# Designing a minibinder for a PhnB-like protein

The target is a bacterial PhnB-like domain-containing protein.

Target sequence: MPKNTICLWFDKDAEAAARFYAATFPDSAVGDVTRAPGDYPDGKQGEVLVVGFTVAGIPCIGLNGGPTFKHNEAFSFQISTEDQEETDRYWNAIVGNGGQESECGWCKDKWGISWQITPRVLMDALAAGGDEAKRAFNVMMTMKKIDVAAIEAARRG

Starting binder: GREELRELLERDWDYEISVTVDGVWLFAFVDEDEVEIYAEREDPSVSDEEFEEVVADFMALIRRAKRRGELSRLVYGAKEALEEARRERRR

In silico complex, binder last:
């Protein structure tokens, strides 16, 4: 068990979410299910309580804690991508399977967890500073899913 | 191909483990009775020989972990474990 693990709260779908992440992102895994040893307010003995998983190299557990808590944008995963194909693949998987798109490369999945699907070219453009970064930033502000070609064009001026 | 992967993803498994190592994307599906491996090149330049070697090393890792009751360790460390196994094989 890693020393540091992210616990993500779910109503009842931790295993389904973890399987979705493992099918979507590289270097991911799901297993190590713990079933409830007794009844609790939002579940019954024998139901899946905790799921161990890794999402893109990040160790997590999913906790089926019931409907009390809701995710928001204060926490997000940022996934780096190499090109438009990889960007589209992750974006379309999240948004096309019960998620919803937002601005500037952000989206939410079916369970309300926030993701930033961020191509390397955008990271590089912002790190460059100056007018290059300003142009890239301004064009990013008009986007939902990041358009790699548009970022490349903005970098050149 | 991807139809095979889709069919595997539709079944219930105890463990599902995905890694990319040496340009090969690997996905293991494991329950009490079975181990199934899906694989495809992530790097198109990977030779047939190297592809087959990576797949075989991954299968061996998964089967050993299953036999020893150690699959839970691979939920958090499969990439590192496969990388280490491949280093030992090569040198």

Nothing here was tested in a laboratory: all structures and effects on binding are a model's predictions.

## Trial 1: V19T

What does threonine do in place of Val19, in the binder's first strand?

Result: V19T is strongly disfavored by the calculation. Val19 only grazes target Asp27, yet with threonine the binder cannot be placed reliably. The contacts do not explain this. The starting design remains the template, the best so far, on which each trial builds.

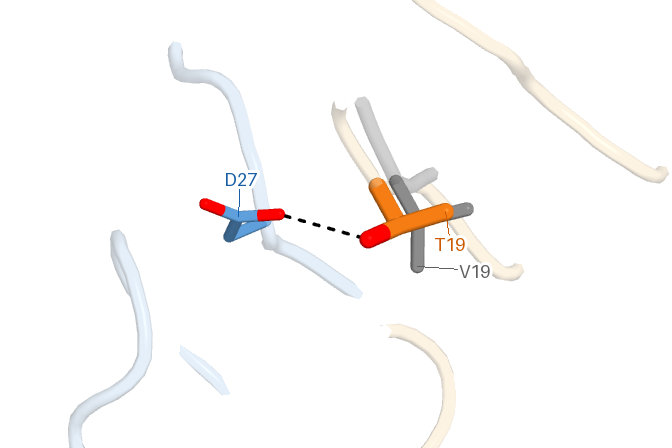
V19T beside target Asp27, with the old side chain gray, the new one orange and target residues blue. Each close-up shows one of several predicted models, with close polar atoms joined by dashes; the text goes by what most predictions agree on, which may be fewer bonds.

## Trial 2: Y15F

What if Tyr15, on the same strand, loses its hydroxyl?

Result: Y15F is predicted to diminish binding. Tyrosine rests against target Gly31 and Asp32, whereas phenylalanine reaches only Gly31. New hydrogen bonds from binder Ser72 and Tyr76 apparently do not compensate.

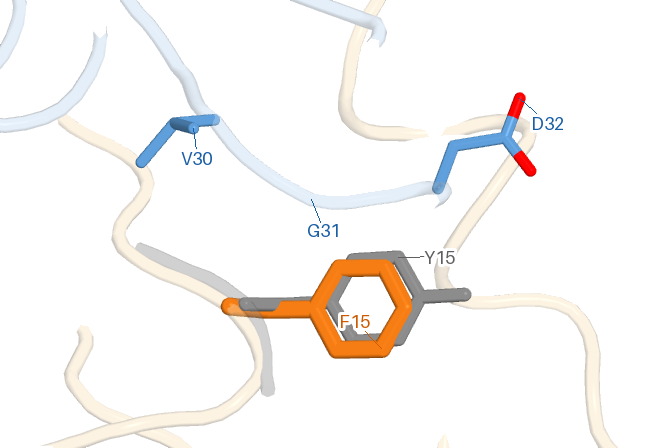
Y15F with target Val30, Gly31 and Asp32.

## Trial 3: E16P and I17V

How do proline and valine fare further along this strand?

Result: The design is far less likely to bind, by the model. Binder Glu16 shares a backbone hydrogen bond with target Val30, and Ile17 touches target Ala29; after the mutations, no dependable pose emerges. Proline lacks a backbone NH and could disrupt strand pairing, though neither mutation is tested alone.

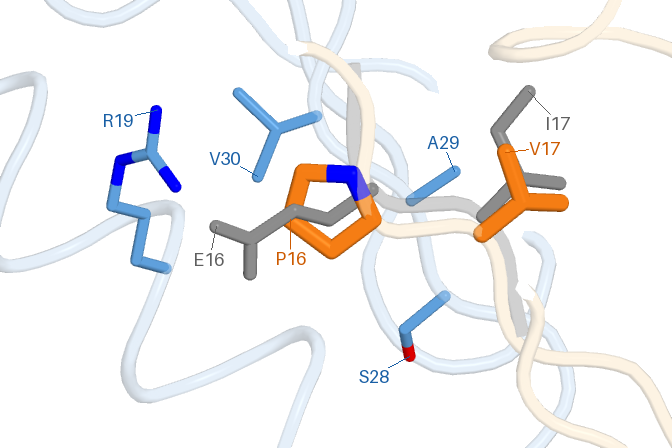
E16P and I17V with target Arg19, Ser28, Ala29 and Val30.

## Trial 4: R11G and L74I

What follows from glycine in a binder loop and isoleucine in its third helix?

Result: The calculation heavily disfavors the pair. In the template, Arg11's backbone hydrogen-bonds to target Arg19 and Leu74 brushes target Ala29; the variant's placement is uncertain. A looser loop or a strained helix could be responsible.

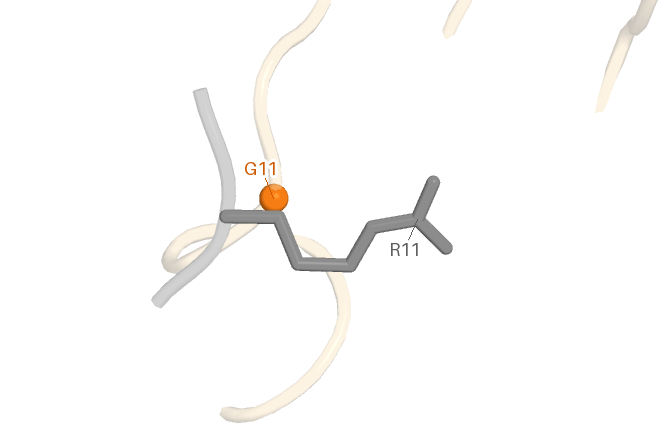
R11G, with no target residue near enough to draw.

## Trial 5: G1S and E16I

What happens with serine at the binder's N-terminus and isoleucine at strand position 16?

Result: Together they are predicted to boost binding, and both enter the template. Ile16 gives up glutamate's salt bridge to target Arg19 but still lies against Arg19 and Val30, keeping the backbone bond to Val30. Binder Asp12 also loses its salt bridge to Arg19, while Trp13's backbone gains a hydrogen bond there. Position 1 makes no lasting contact, so nonpolar packing at 16 is the likelier, though unisolated, cause.

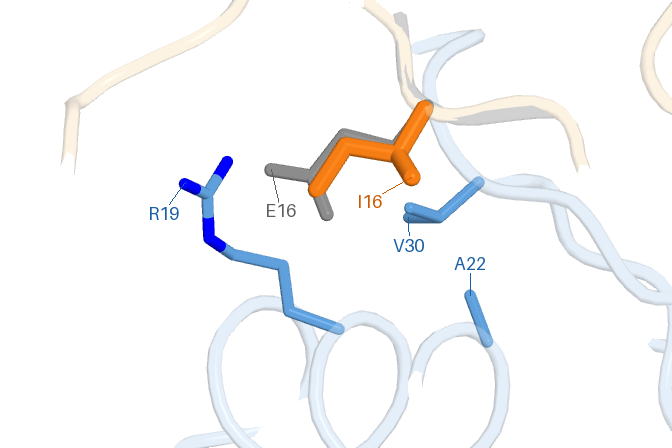
E16I with target Arg19, Ala22 and Val30.

## Trial 6: D12I and F27V

How do branched, nonpolar residues suit the binder's loop and second strand?

Result: This variant is less likely to bind, by the model. Ile12 skims target Arg19 as aspartate did, while Val27 loses phenylalanine's light touch on target Ala22 and Ala23. Binder Arg2 also nears the like-charged target Arg89. The two mutations' effects cannot be separated.

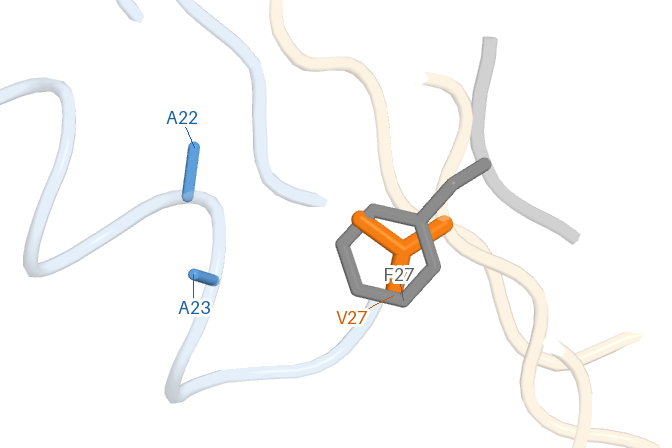
F27V with target Ala22 and Ala23.

## Trial 7: I16M

What if strand position 16 takes methionine?

Result: The calculation favors I16M, which joins the template. Met16 keeps isoleucine's contacts with target Arg19 and Val30, including the backbone bond. Its flexible, unbranched chain may fit between them more comfortably, although the contacts themselves show no difference.

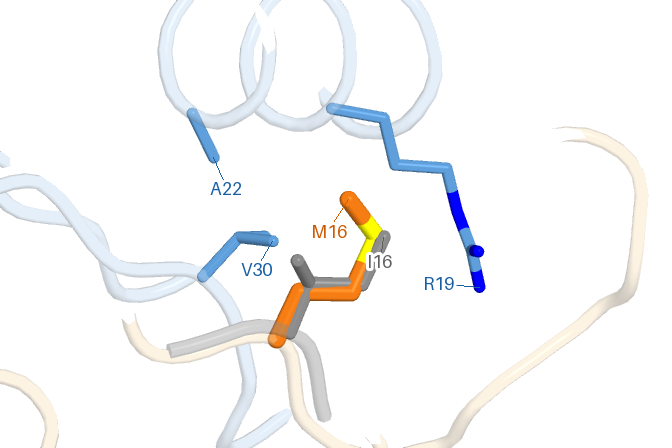
I16M with target Arg19, Ala22 and Val30.

## Trial 8: S18N

What does asparagine do in place of Ser18, in the first strand?

Result: S18N is predicted to boost binding and is carried forward. Serine pairs with target Ser28 through its backbone. Asparagine keeps that pairing, nestles against target Pro26 and adds hydrogen bonds to the backbone of Ala22, Phe25, Asp27 and Ser28. Its amide, both donor and acceptor, seems well matched to this turn after the target's helix.

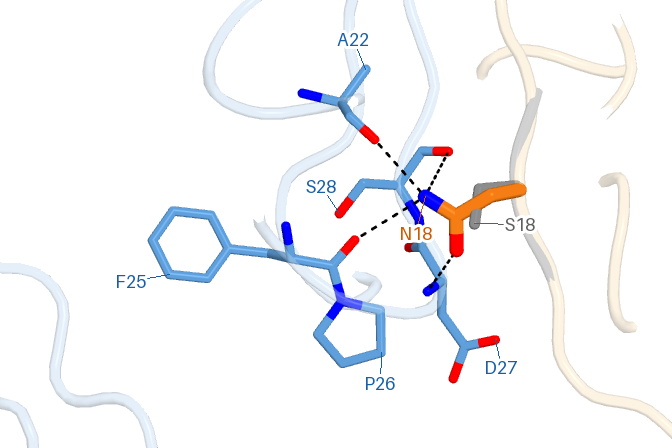
S18N with target Ala22, Phe25, Pro26, Asp27 and Ser28.

## Trial 9: D12G

What if the binder's loop residue Asp12 loses its side chain?

Result: Predicted binding is essentially unchanged, so Asp12 stays. In the current template it again forms a salt bridge with target Arg19, but also lies near the negative target Glu15. Glycine removes attraction and repulsion alike, which may cancel out.

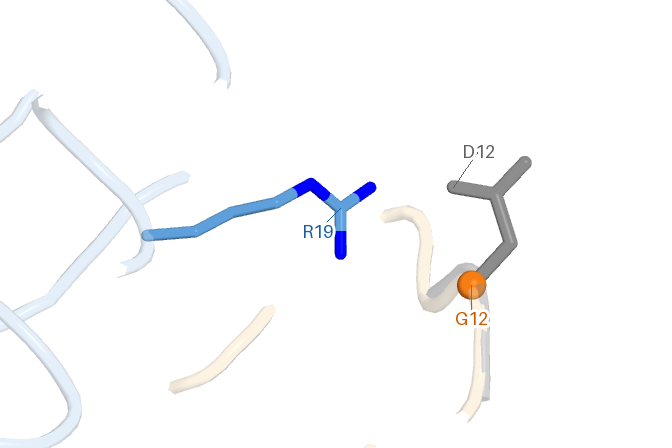
D12G with target Arg19.

## Trial 10: D12M

How does methionine fare at the same position?

Result: D12M is predicted to diminish binding sharply. Methionine trades the salt bridge for glancing contact with target Glu15 and Arg19. Hydrogen bonds shift nearby, and binder Asn18 loses one to target Ser28. Since glycine is tolerated, nonpolar bulk beside these charges is a likelier problem than the missing bridge.

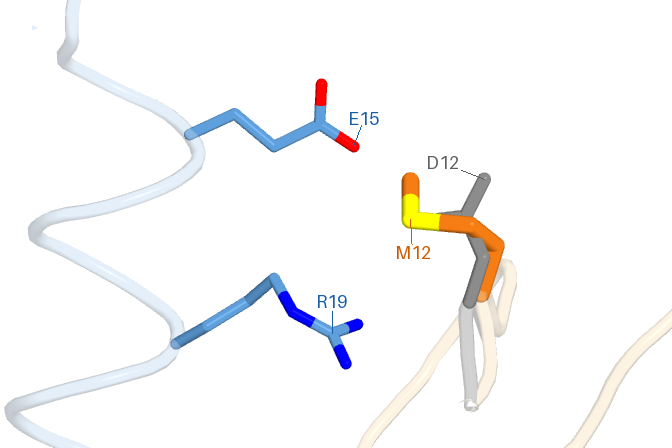
D12M with target Glu15 and Arg19.

## Trial 11: L9V

What comes of shortening Leu9, in the binder's first helix?

Result: The calculation is indifferent to L9V, and leucine is retained. Both residues sit against target Ala23, suggesting that the smaller nonpolar side chain suffices.

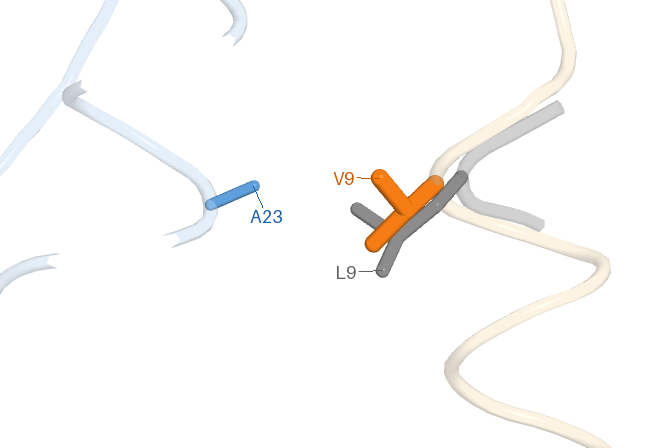
L9V with target Ala23.

## Trial 12: Y15L

What if leucine replaces the first strand's Tyr15?

Result: The design is about as likely to bind, by the model, and the template stands. Tyrosine now leans only on target Gly31; leucine just brushes Val30 and Gly31, while binder Val75 gains contact with target Gly52. A ring seems dispensable, and the contacts leave unclear why phenylalanine fared worse on the earlier template.

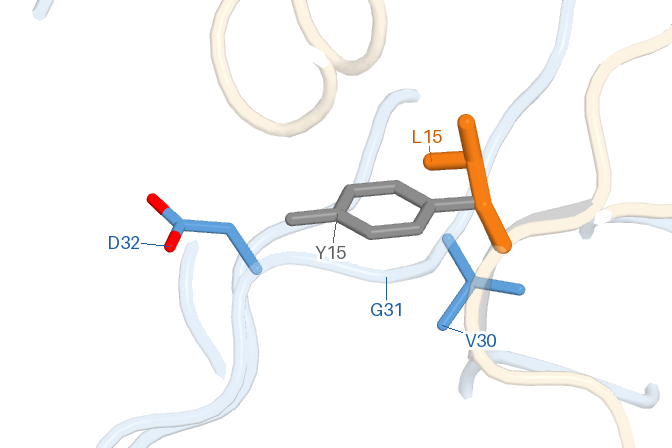
Y15L with target Val30, Gly31 and Asp32.

## Trial 13: N18K

How does lysine behave at strand position 18?

Result: N18K makes binding much less likely, by the model. Asparagine's hydrogen-bond network vanishes, and lysine finds no stable contact. Binder Leu9 also leaves target Ala23, and Asp12 and Met16 leave target Arg19. A long, charged side chain probably cannot fit the target's turn.

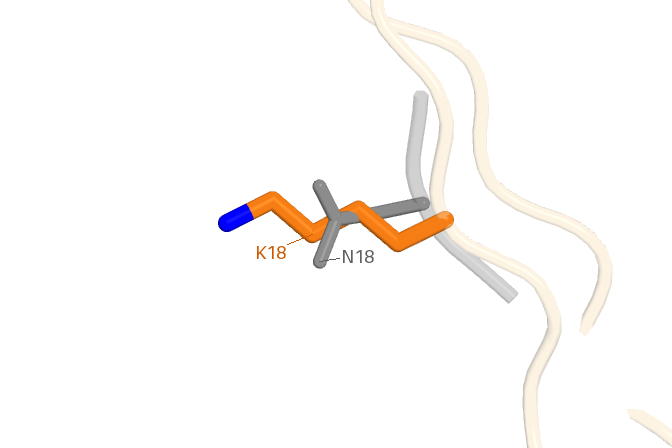
N18K with the old binder overlaid on the new pose and no target residue near enough to draw.

## Trial 14: M16Y

What does an aromatic ring do at strand position 16?

Result: M16Y is strongly disfavored by the calculation. Tyrosine keeps methionine's contacts with target Arg19 and Val30 and even hydrogen-bonds to Arg19. However, binder Trp13 loses its bond to Arg19, Asn18 one to target Ser28, and Ser72 its contact with target Asp32. The rigid ring may push its neighbors out of position.

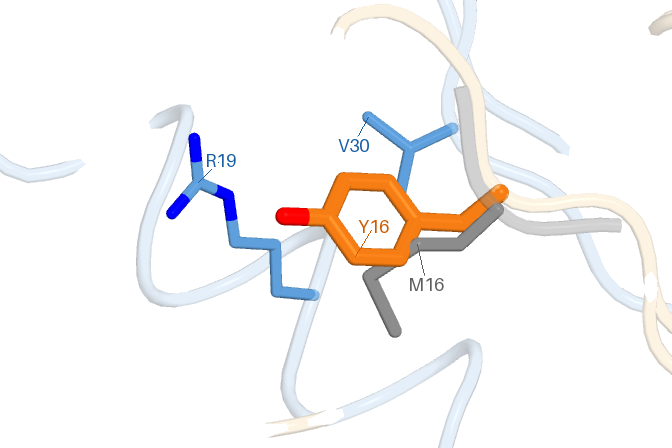
M16Y with target Arg19 and Val30.

## Trial 15: N18S and T20D

What if the first strand takes serine at 18 and aspartate at 20?

Result: The pair is predicted to diminish binding. Ser18 pairs through its backbone with target Asp27 and Ser28 but lacks asparagine's side-chain network. Asp20 keeps threonine's backbone bond to Asp27. Undoing S18N could account for the decline, so aspartate's own effect is unknown.

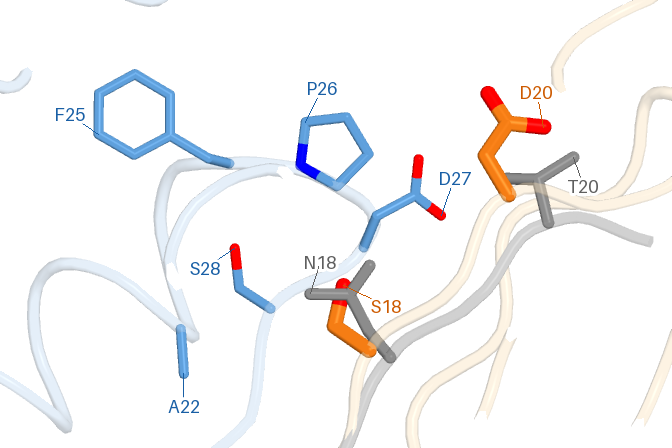
N18S and T20D with target Ala22, Phe25, Pro26, Asp27 and Ser28.

## Trial 16: F27I

How does isoleucine compare with Phe27, in the binder's second strand?

Result: The calculation disfavors F27I. Phenylalanine rests on target Ala23, whereas isoleucine makes no consistent contact, even though binder Met16 now touches Ala22 and Ala23. The ring's reach seems useful, in keeping with the variant containing F27V.

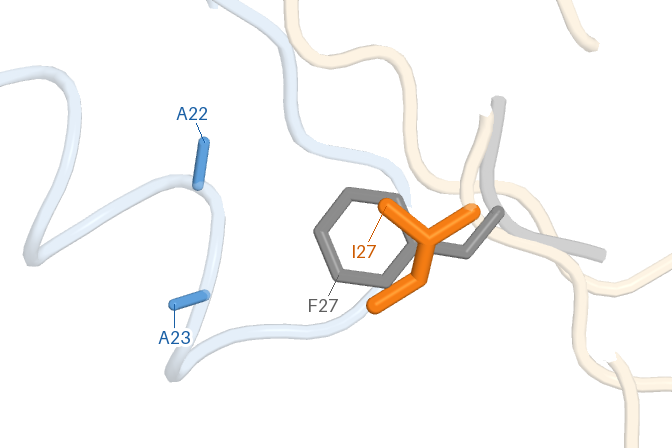
F27I with target Ala22 and Ala23.

## The final design

The best design comes from trial 8 and carries G1S, E16M and S18N. By the model, it is far more likely to bind than the start, and its interface is predicted with confidence.

Final binder: SREELRELLERDWDYMINVTVDGVWLFAFVDEDEVEIYAEREDPSVSDEEFEEVVADFMALIRRAKRRGELSRLVYGAKEALEEARRERRR

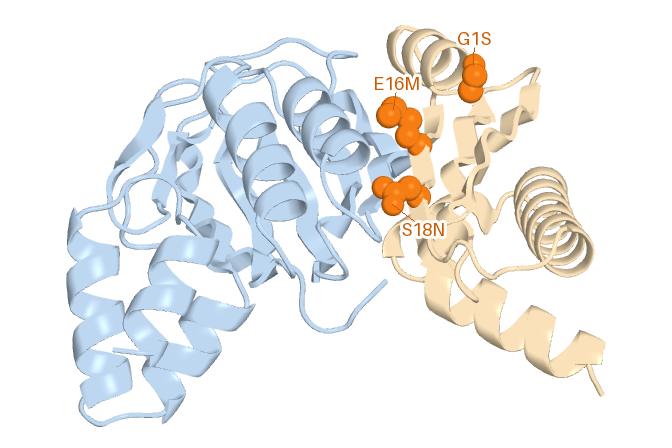
The final complex, with the target pale blue, the binder pale orange and the mutated side chains as orange spheres.

## What this target wants

The predictions favor a binder strand paired with target Ser28 and Val30. Position 16 does best with flexible, nonpolar methionine against target Arg19 and Val30, and position 18 with asparagine's compact amide bonding to the target's turn. Binder Phe27 and a nonpolar residue at 9 cover target Ala23.

Binder Val75 and Tyr76 add packing on the target's sheet, and Lys79 a salt bridge to target Asp27, though none of these is varied. Salt bridges to target Arg19 appear optional.

The calculations argue against tyrosine at binder position 16, lysine at 18, methionine at 12, threonine at 19, phenylalanine at 15 and isoleucine at 27. Proline in the pairing strand is also suspect, although it is tried only alongside another mutation.